User: This site on a Paenibacillus acyltransferase mixes greasy side chains with charged and polar ones, along a helix and nearby loops. How can a nanobody cover the greasy patches without stranding polar groups that would otherwise face water?

Target sequence: MSGKITLGSYIHVAAYSALYGGDQGIFIEDFANISSRVSIYSISDDYSGETMTNPMVPEKYKHVTSEPIRIEKHSLIGSGSIVMPGVTIREGSSFGAFSFIKNDSNEWSINAGIPSKELKKRSMQALVLEQKWLEERGGLE

Starting nanobody: QVQLQESGGGLVQAGGSLRLSCAASGSFSRILNMGWYRQAPGKQREFVAISRNDLSYYAGSVKGRFTISRDNAKNTVYLQMNSLEPEDTAVYYCNVLDRYNAYWGQGTQVTVSA

A model of the two together, with the target as the first chain:
């Protein structure tokens, strides 16, 4: 993990995942689940060939994208997925393994692919179960 | 102090319709979830429907027959119950979650006669 990273409650980040927050940051809300070998980039080099890349090159020859990433409540990011700068992973959205995530998701959607696309709506049953669990523990935090 | 007032229950014949209302009043933070649960005699309270943001979610047994809606300006949630069946007979409870707490109404009886 490097740069600005802000975490809510009941968050899981599995082994071998890399979070590059940079100056703009990665913001992860309650109950988000980041599986193993996920890479989250708030900073990205220019892949077009119009400018140079890598940290050994002076900044005047580069155009690095730097944009915040928001991972909202109950999101699930499958193993080996990649999240690009400026993406908002909306509440309750899930991503299958090895998803390339370069655009915002819709709330409570099931997504997969390279690049990722919405496959169908995701059940919101997690909200019902969360309420039941929190009531058993004496309410919401 | 927060209070939930359910209304709209009653006796109806199978195939009929009812509309439940629940108004939230008192001092609470921003409302996140509004929903409906029900408890039939001798059974555990079960989920019926929830409204969160602009999305709605239903228990399988009521999907397609019941419609949840809310008026955020009035802090009021509605449950339109169509094609009612005797198995829908229960006490219906309003449920509201704000940022910090869950609140429950006193319940309204719905009775569906054959």
């Amino acid at each position: 993990m490097s740069g600005k990273i802000t975490l809510g409650s009941y968050i899981h980040v599995a082994a071998y995942s890399a979070l590059y927050g940079g100056d703009q940051g990665i913001f992860i809300e309650d109950f988000a689940n980041i599986s193993s070998r996920v890479s989250i980039y708030s900073i990205s080099d220019d892949y077009s060939g119009e400018t140079m890349t890598n940290p050994m090159v002076p900044e005047k020859y580069k155009h690095v994208t730097s944009e915040p990433i928001r991972i909202e409540k109950h999101s699930l990011i499958g193993s080996g997925s990649i999240v690009m700068p400026g993406v908002t992973i909306r509440e309750g959205s899930s991503f299958g393994a090895f998803s390339f995530i370069k655009n915002d998701s819709n709330e409570w959607s099931i997504n997969a692919g390279i690049p990722s696309k919405e496959l169908k709506k995701r059940s919101m049953q997690a909200l019902v179960l969360e309420q039941k669990w929190l009531e058993e523990r004496g309410g919401l935090e | 102090q927060v209070q939930l007032q359910e209304s709209g229950g009653g006796l109806v014949q199978a195939g009929g319709s009812l509309r439940l209302s629940c108004a939230a009043s008192g001092s609470f933070s921003r409302i996140l979830n509004m929903g409906w649960y029900r408890q039939a005699p001798g059974k555990q309270r079960e989920f019926v429907a929830i409204s969160r943001n602009d999305l709605s979610y239903y228990a399988g047994s009521v999907k397609g027959r019941f419609t949840i809606s809310r008026d955020n300006a009035k802090n009021t949630v509605y449950l339109q119950m169509n094609s009612l069946e005797p198995e829908d007979t229960a006490v219906y409870y309003c449920n509201v979650l704000d940022r910090y707490n869950a609140y429950w109404g006193q319940g309204t009886q719905v009775t569906v006669s054959a």

Expert: It has to match shape and chemistry position by position. Every structure and effect here is computed, not measured, and comes from comparing predicted interfaces. Numbering runs sequentially along each chain, not by an antibody scheme.

User: What happens with Asn95 to Asp, in the binder's CDR3?

Expert: The candidate ranks lower. Asn95 hydrogen-bonds to the target's Gln131, whereas the Asp version has no reliable placement. Asp keeps the shape but cannot donate a hydrogen bond, and its charge may sit badly near the target's Glu135.

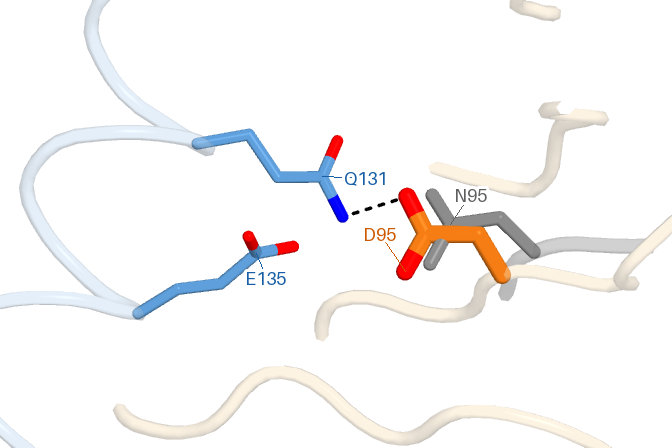
Asn95 to Asp near Gln131 and Glu135, with the old side chain gray, the new one orange and target residues blue. Here and below, any dashes link polar atoms that lie close in one sampled model; some don't hold up in repeat predictions, and the text doesn't count them.

User: And Asn95 to Glu?

Expert: Predicted affinity decreases sharply, and again the pose is uncertain. Extra reach does not rescue an acid here, which suggests that the target's Gln131 suits a neutral partner. The starting design remains the current lead.

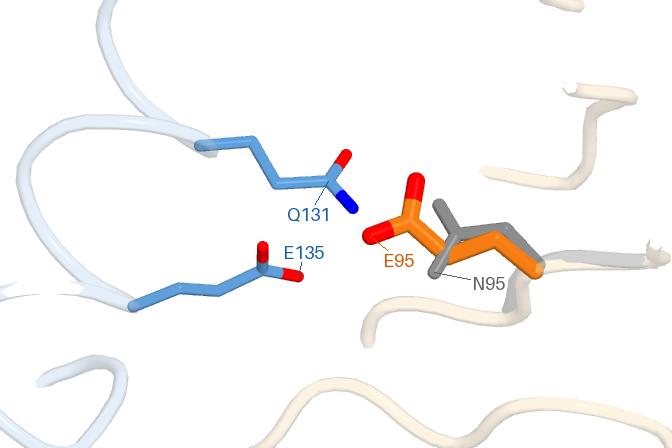
Asn95 to Glu, laid onto the earlier pose beside target Gln131 and Glu135.

User: What about Arg52 to Tyr, in CDR2?

Expert: The modelled interface deteriorates badly. Arg52 forms a salt bridge with the target's Glu91 and rests against Leu127, although it lies near the like-charged Lys73. Tyr cannot supply that bridge, and the candidate finds no dependable pose.

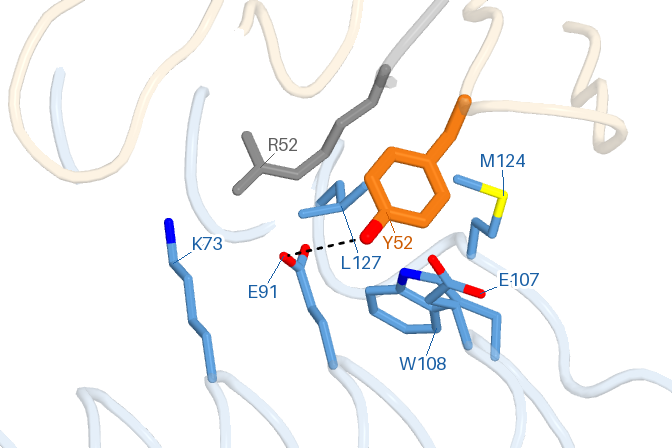
Arg52 to Tyr near target Lys73, Glu91 and Leu127.

User: How do Leu32 to Glu, in CDR1, and Asn95 to Thr fare together?

Expert: Computed binding goes up substantially, making this the current lead. Leu32 has no consistent contact, but Glu32 forms a salt bridge with the target's Lys73. Thr95 keeps the hydrogen bond to the target's Gln131. The binder's Leu97 also gains contact with target Leu134, and its Arg99 pairs with target Asp30. The new charge pairs are a plausible explanation, but neither swap can take the credit alone.

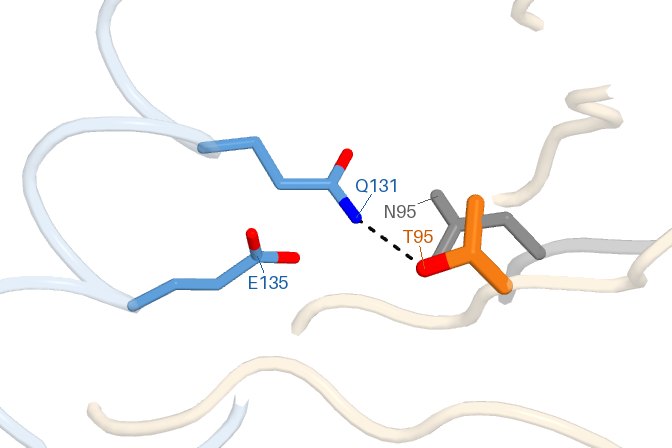
Asn95 to Thr beside target Gln131 and Glu135.

User: From there, what does Arg52 to Gln do?

Expert: It ranks far lower, with no trustworthy pose. Gln is flexible and polar but cannot replace the salt bridge to the target's Glu91. Since Tyr also fares poorly, the positive charge is probably what matters.

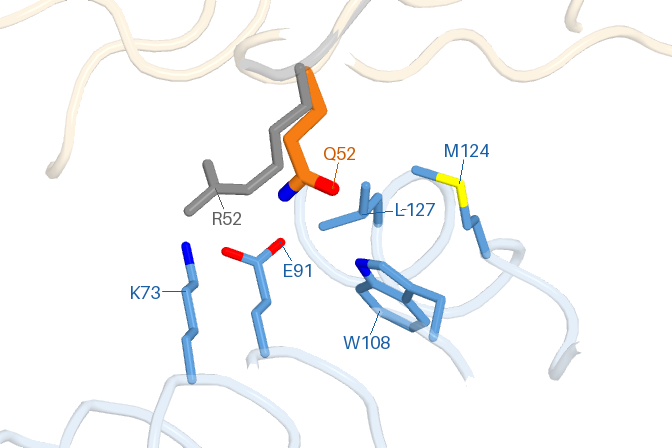
Arg52 to Gln, laid onto the earlier pose near target Lys73, Glu91 and Leu127.

User: And Asn33 to His, in CDR1?

Expert: The predicted effect is positive, and His33 joins the current lead. Asn33 only grazes the target's Leu127, while His lies against it and hydrogen-bonds to Gln131. A ring with polar nitrogens seems to suit this boundary between greasy and polar surface. The binder's Ile50 also settles against target Leu127 and Val128, though its Arg45 loses a salt bridge to target Glu135.

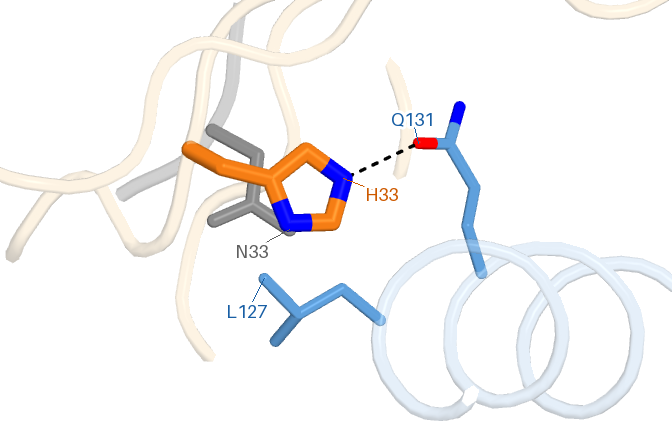
Asn33 to His beside target Leu127 and Gln131.

User: What comes of Thr95 to His with Asn101 to Phe, both in CDR3?

Expert: Predicted affinity decreases. His95 touches the target's Gln131 without Thr's hydrogen bond, and the binder's His33 loses its bond to that residue too. Asn101 brushes the target's Leu134, but Phe finds no lasting partner. Poorer hydrogen bonding around Gln131 may outweigh new contacts elsewhere, though the swaps cannot be separated.

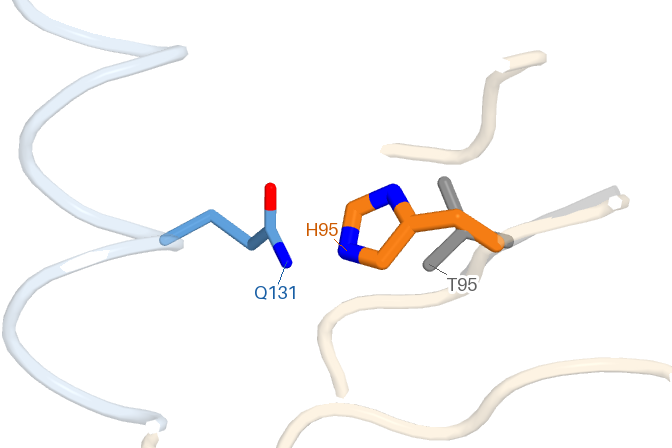
Thr95 to His beside target Gln131.

User: How about Ile50 to Tyr with Tyr57 to Leu, in CDR2?

Expert: This candidate ranks lower. In the current lead, Ile50 covers the target's Leu127 and Val128, while Tyr57 lies across Met124, Gln125 and Val128 and hydrogen-bonds to Gln125. With the swaps, the binder docks differently: Tyr50 meets target Gly80 and Phe98, and Leu57 meets Ser79. The altered shapes may no longer fit the original patch.

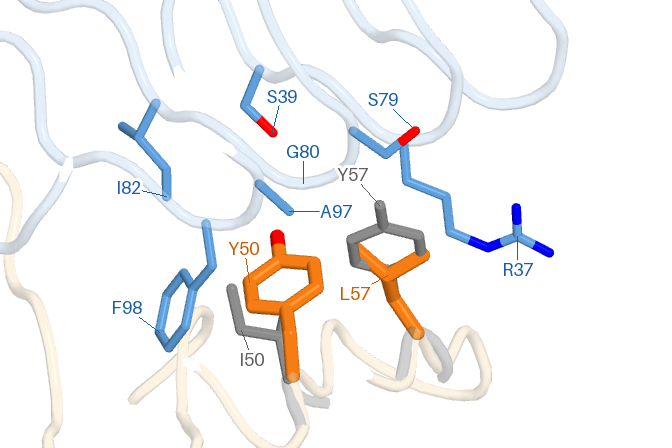
Ile50 to Tyr and Tyr57 to Leu near target Ser79, Gly80 and Phe98, with the old binder laid onto the new pose.

User: What does Tyr57 to Thr do by itself?

Expert: Computed binding goes down. Thr still touches the target's Met124 but loses Val128 and Gln125, including the hydrogen bond. It has a hydroxyl, as Tyr does, so the ring's reach and breadth seem to be what is missing.

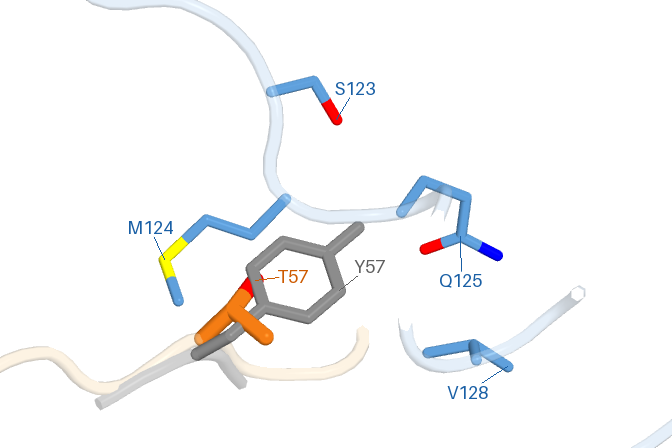
Tyr57 to Thr near target Met124, Gln125 and Val128.

User: Suppose Glu32 to Leu and Thr95 to Asn restore the starting residues?

Expert: The predicted effect is strongly negative. Leu32 merely skims the target's Lys73, and the bridge from binder Arg99 to target Asp30 disappears too. Asn95 still hydrogen-bonds to the target's Gln131, so the lost charge pairs are the likelier cause, although the two swaps again move together.

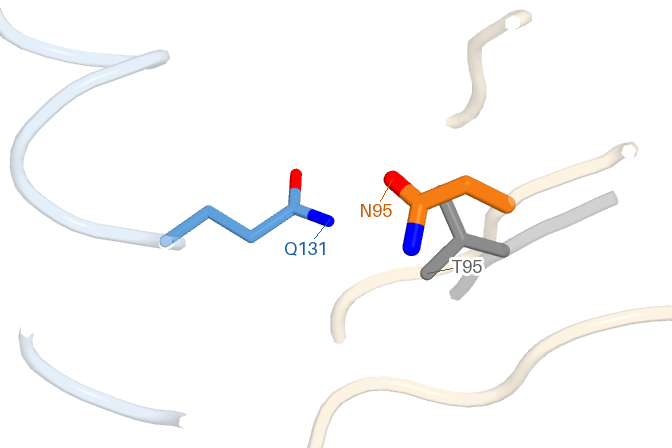
Thr95 to Asn beside target Gln131.

User: And Tyr57 to Leu with Ala102 to Gly, in CDR3?

Expert: The modelled interface deteriorates severely. Ala102 sits against the target's Gln131 and Glu135, and Gly removes that side chain, while Leu57 lacks Tyr's ring and hydroxyl. Weakening two separate anchors could be the reason, but the pose is too uncertain to tell.

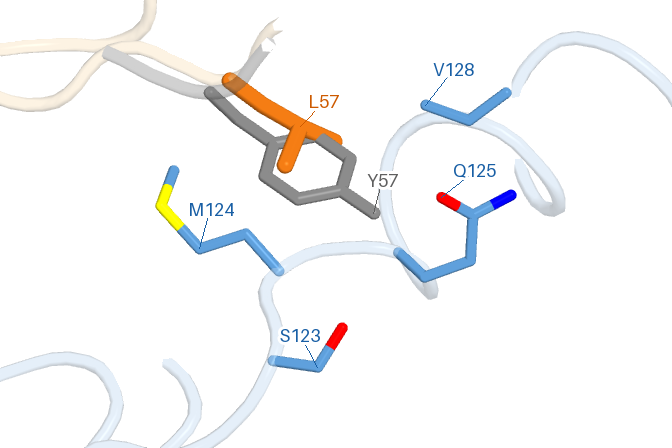
Tyr57 to Leu near target Met124, Gln125 and Val128.

User: What about Leu55 to Phe, in CDR2?

Expert: It ranks lower. Both side chains lie against the target's Glu107 and Met124, so the contacts do not explain the difference. The larger ring gains no new partner.

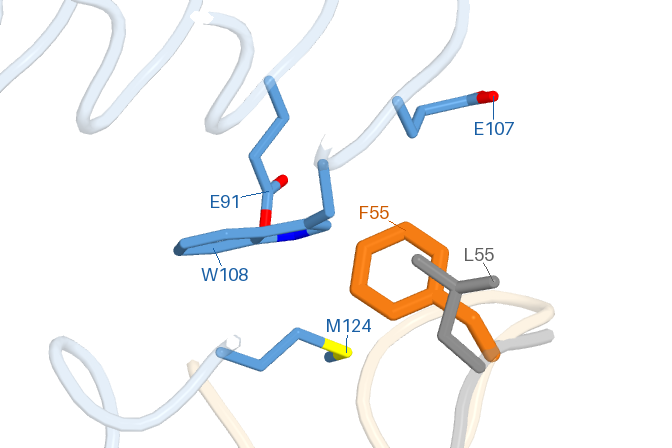
Leu55 to Phe near target Glu107 and Met124.

User: How do Ser56 to Tyr, in CDR2, and Leu97 to Asn, in CDR3, turn out?

Expert: Predicted affinity decreases steeply. Ser56 hardly reaches the target's Met124, and Tyr makes no stable contact. Asn97 hydrogen-bonds to the target's Gln131 but gives up Leu's packing against it and Leu134. The binder's Ala102 also leaves the helix, and its Trp104 loses a hydrogen bond to target Glu135. Despite some new framework contacts, CDR3 appears less well seated, though either swap could contribute.

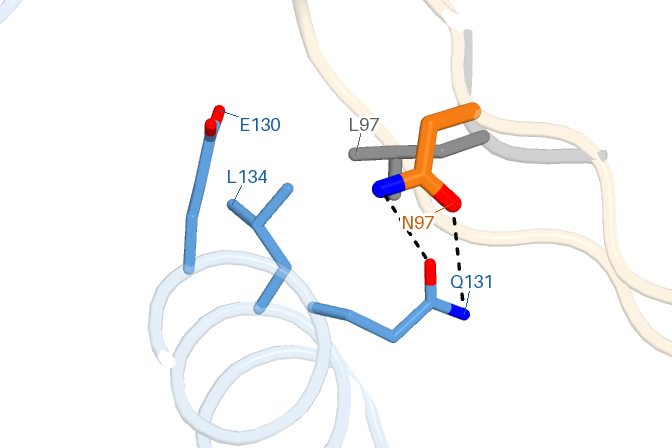
Leu97 to Asn near target Glu130, Gln131 and Leu134.

User: And Ala102 to Val?

Expert: The modelled interface improves, so this becomes the current lead. Val meets the same target residues as Ala, Gln131 and Glu135, with more nonpolar bulk. The binder's Tyr100 now hydrogen-bonds to target Ser9 and Asp30 and rests on Tyr10. Val may reposition the loop, apparently making up for lost packing of binder His33 on target Leu127 and binder Leu97 on target Gln131.

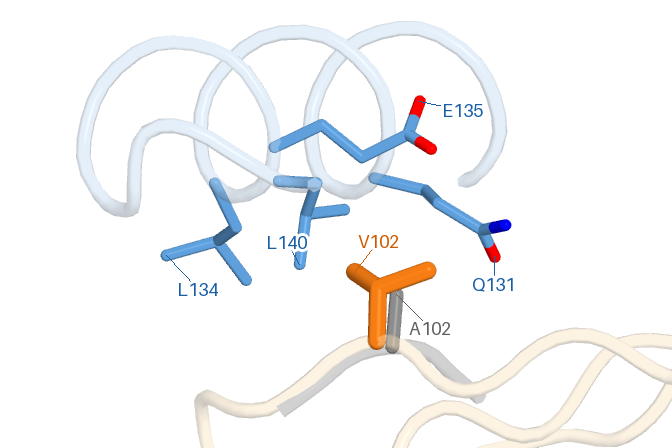
Ala102 to Val near target Gln131, Leu134 and Glu135.

User: What happens with His33 to Gln and Tyr57 to Leu?

Expert: Computed binding goes down. Gln33 keeps the hydrogen bond to the target's Gln131 and adds one to the backbone of Leu127. Leu57, however, retains only the target's Met124, and the binder's Ile50 slips off Leu127. The loss at position 57 resembles that seen with Thr and may dominate, but Gln33 is not assessed alone.

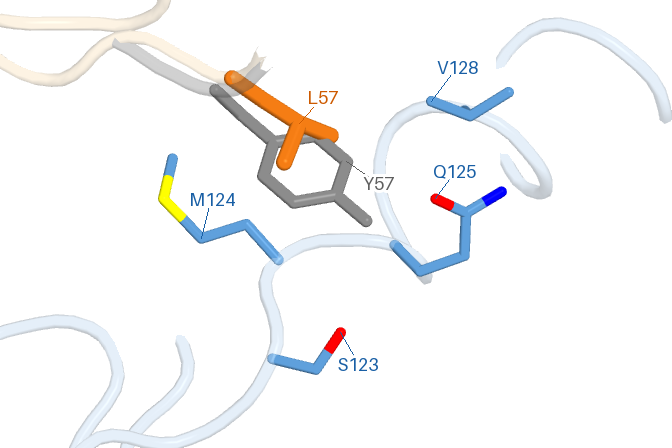
Tyr57 to Leu near target Met124, Gln125 and Val128.

User: Which design comes out best overall?

Expert: The one combining Leu32 to Glu, Asn33 to His, Asn95 to Thr and Ala102 to Val. It ranks far higher than the start, and its interface is predicted with confidence.

Final nanobody: QVQLQESGGGLVQAGGSLRLSCAASGSFSRIEHMGWYRQAPGKQREFVAISRNDLSYYAGSVKGRFTISRDNAKNTVYLQMNSLEPEDTAVYYCTVLDRYNVYWGQGTQVTVSA

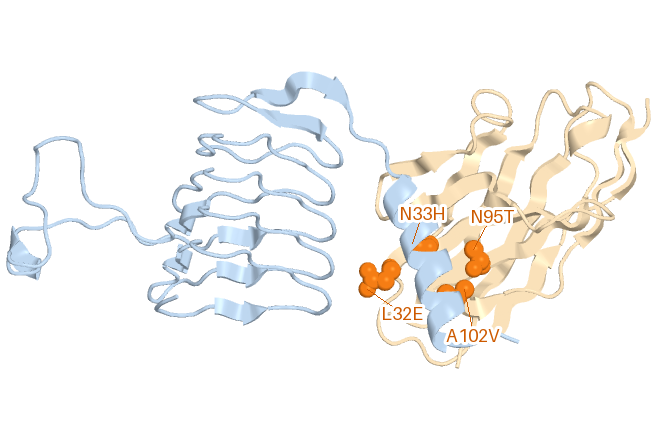
The final complex, with the target pale blue, the binder pale orange and side chains that differ from the start as orange spheres.

User: So what does this target want from a binder?

Expert: At the target's loops, the predictions favor complementary charges: binder Arg52 against Glu91, and binder Glu32, assessed only together with Thr95, against Lys73. Around the target's Gln131 they favor neutral hydrogen-bonding side chains, here His33 and Thr95.

They also favor close nonpolar cover. The binder's Phe47, Ile50, Leu55 and Tyr57 cover the target's stretch from Met124 to Val128, with Tyr57 supplying both breadth and a hydrogen bond. Farther along the helix, the binder's Leu97, Val102 and Trp104 hold the region from Glu130 to Glu135, while its Tyr100 reaches target Ser9, Tyr10 and Asp30.

The predictions argue against an acid at binder position 95, a neutral residue at 52, a smaller side chain at 57 and Phe at 55. Giving up nonpolar packing at 97 or 102 also looks unfavorable, though that evidence comes only from paired swaps.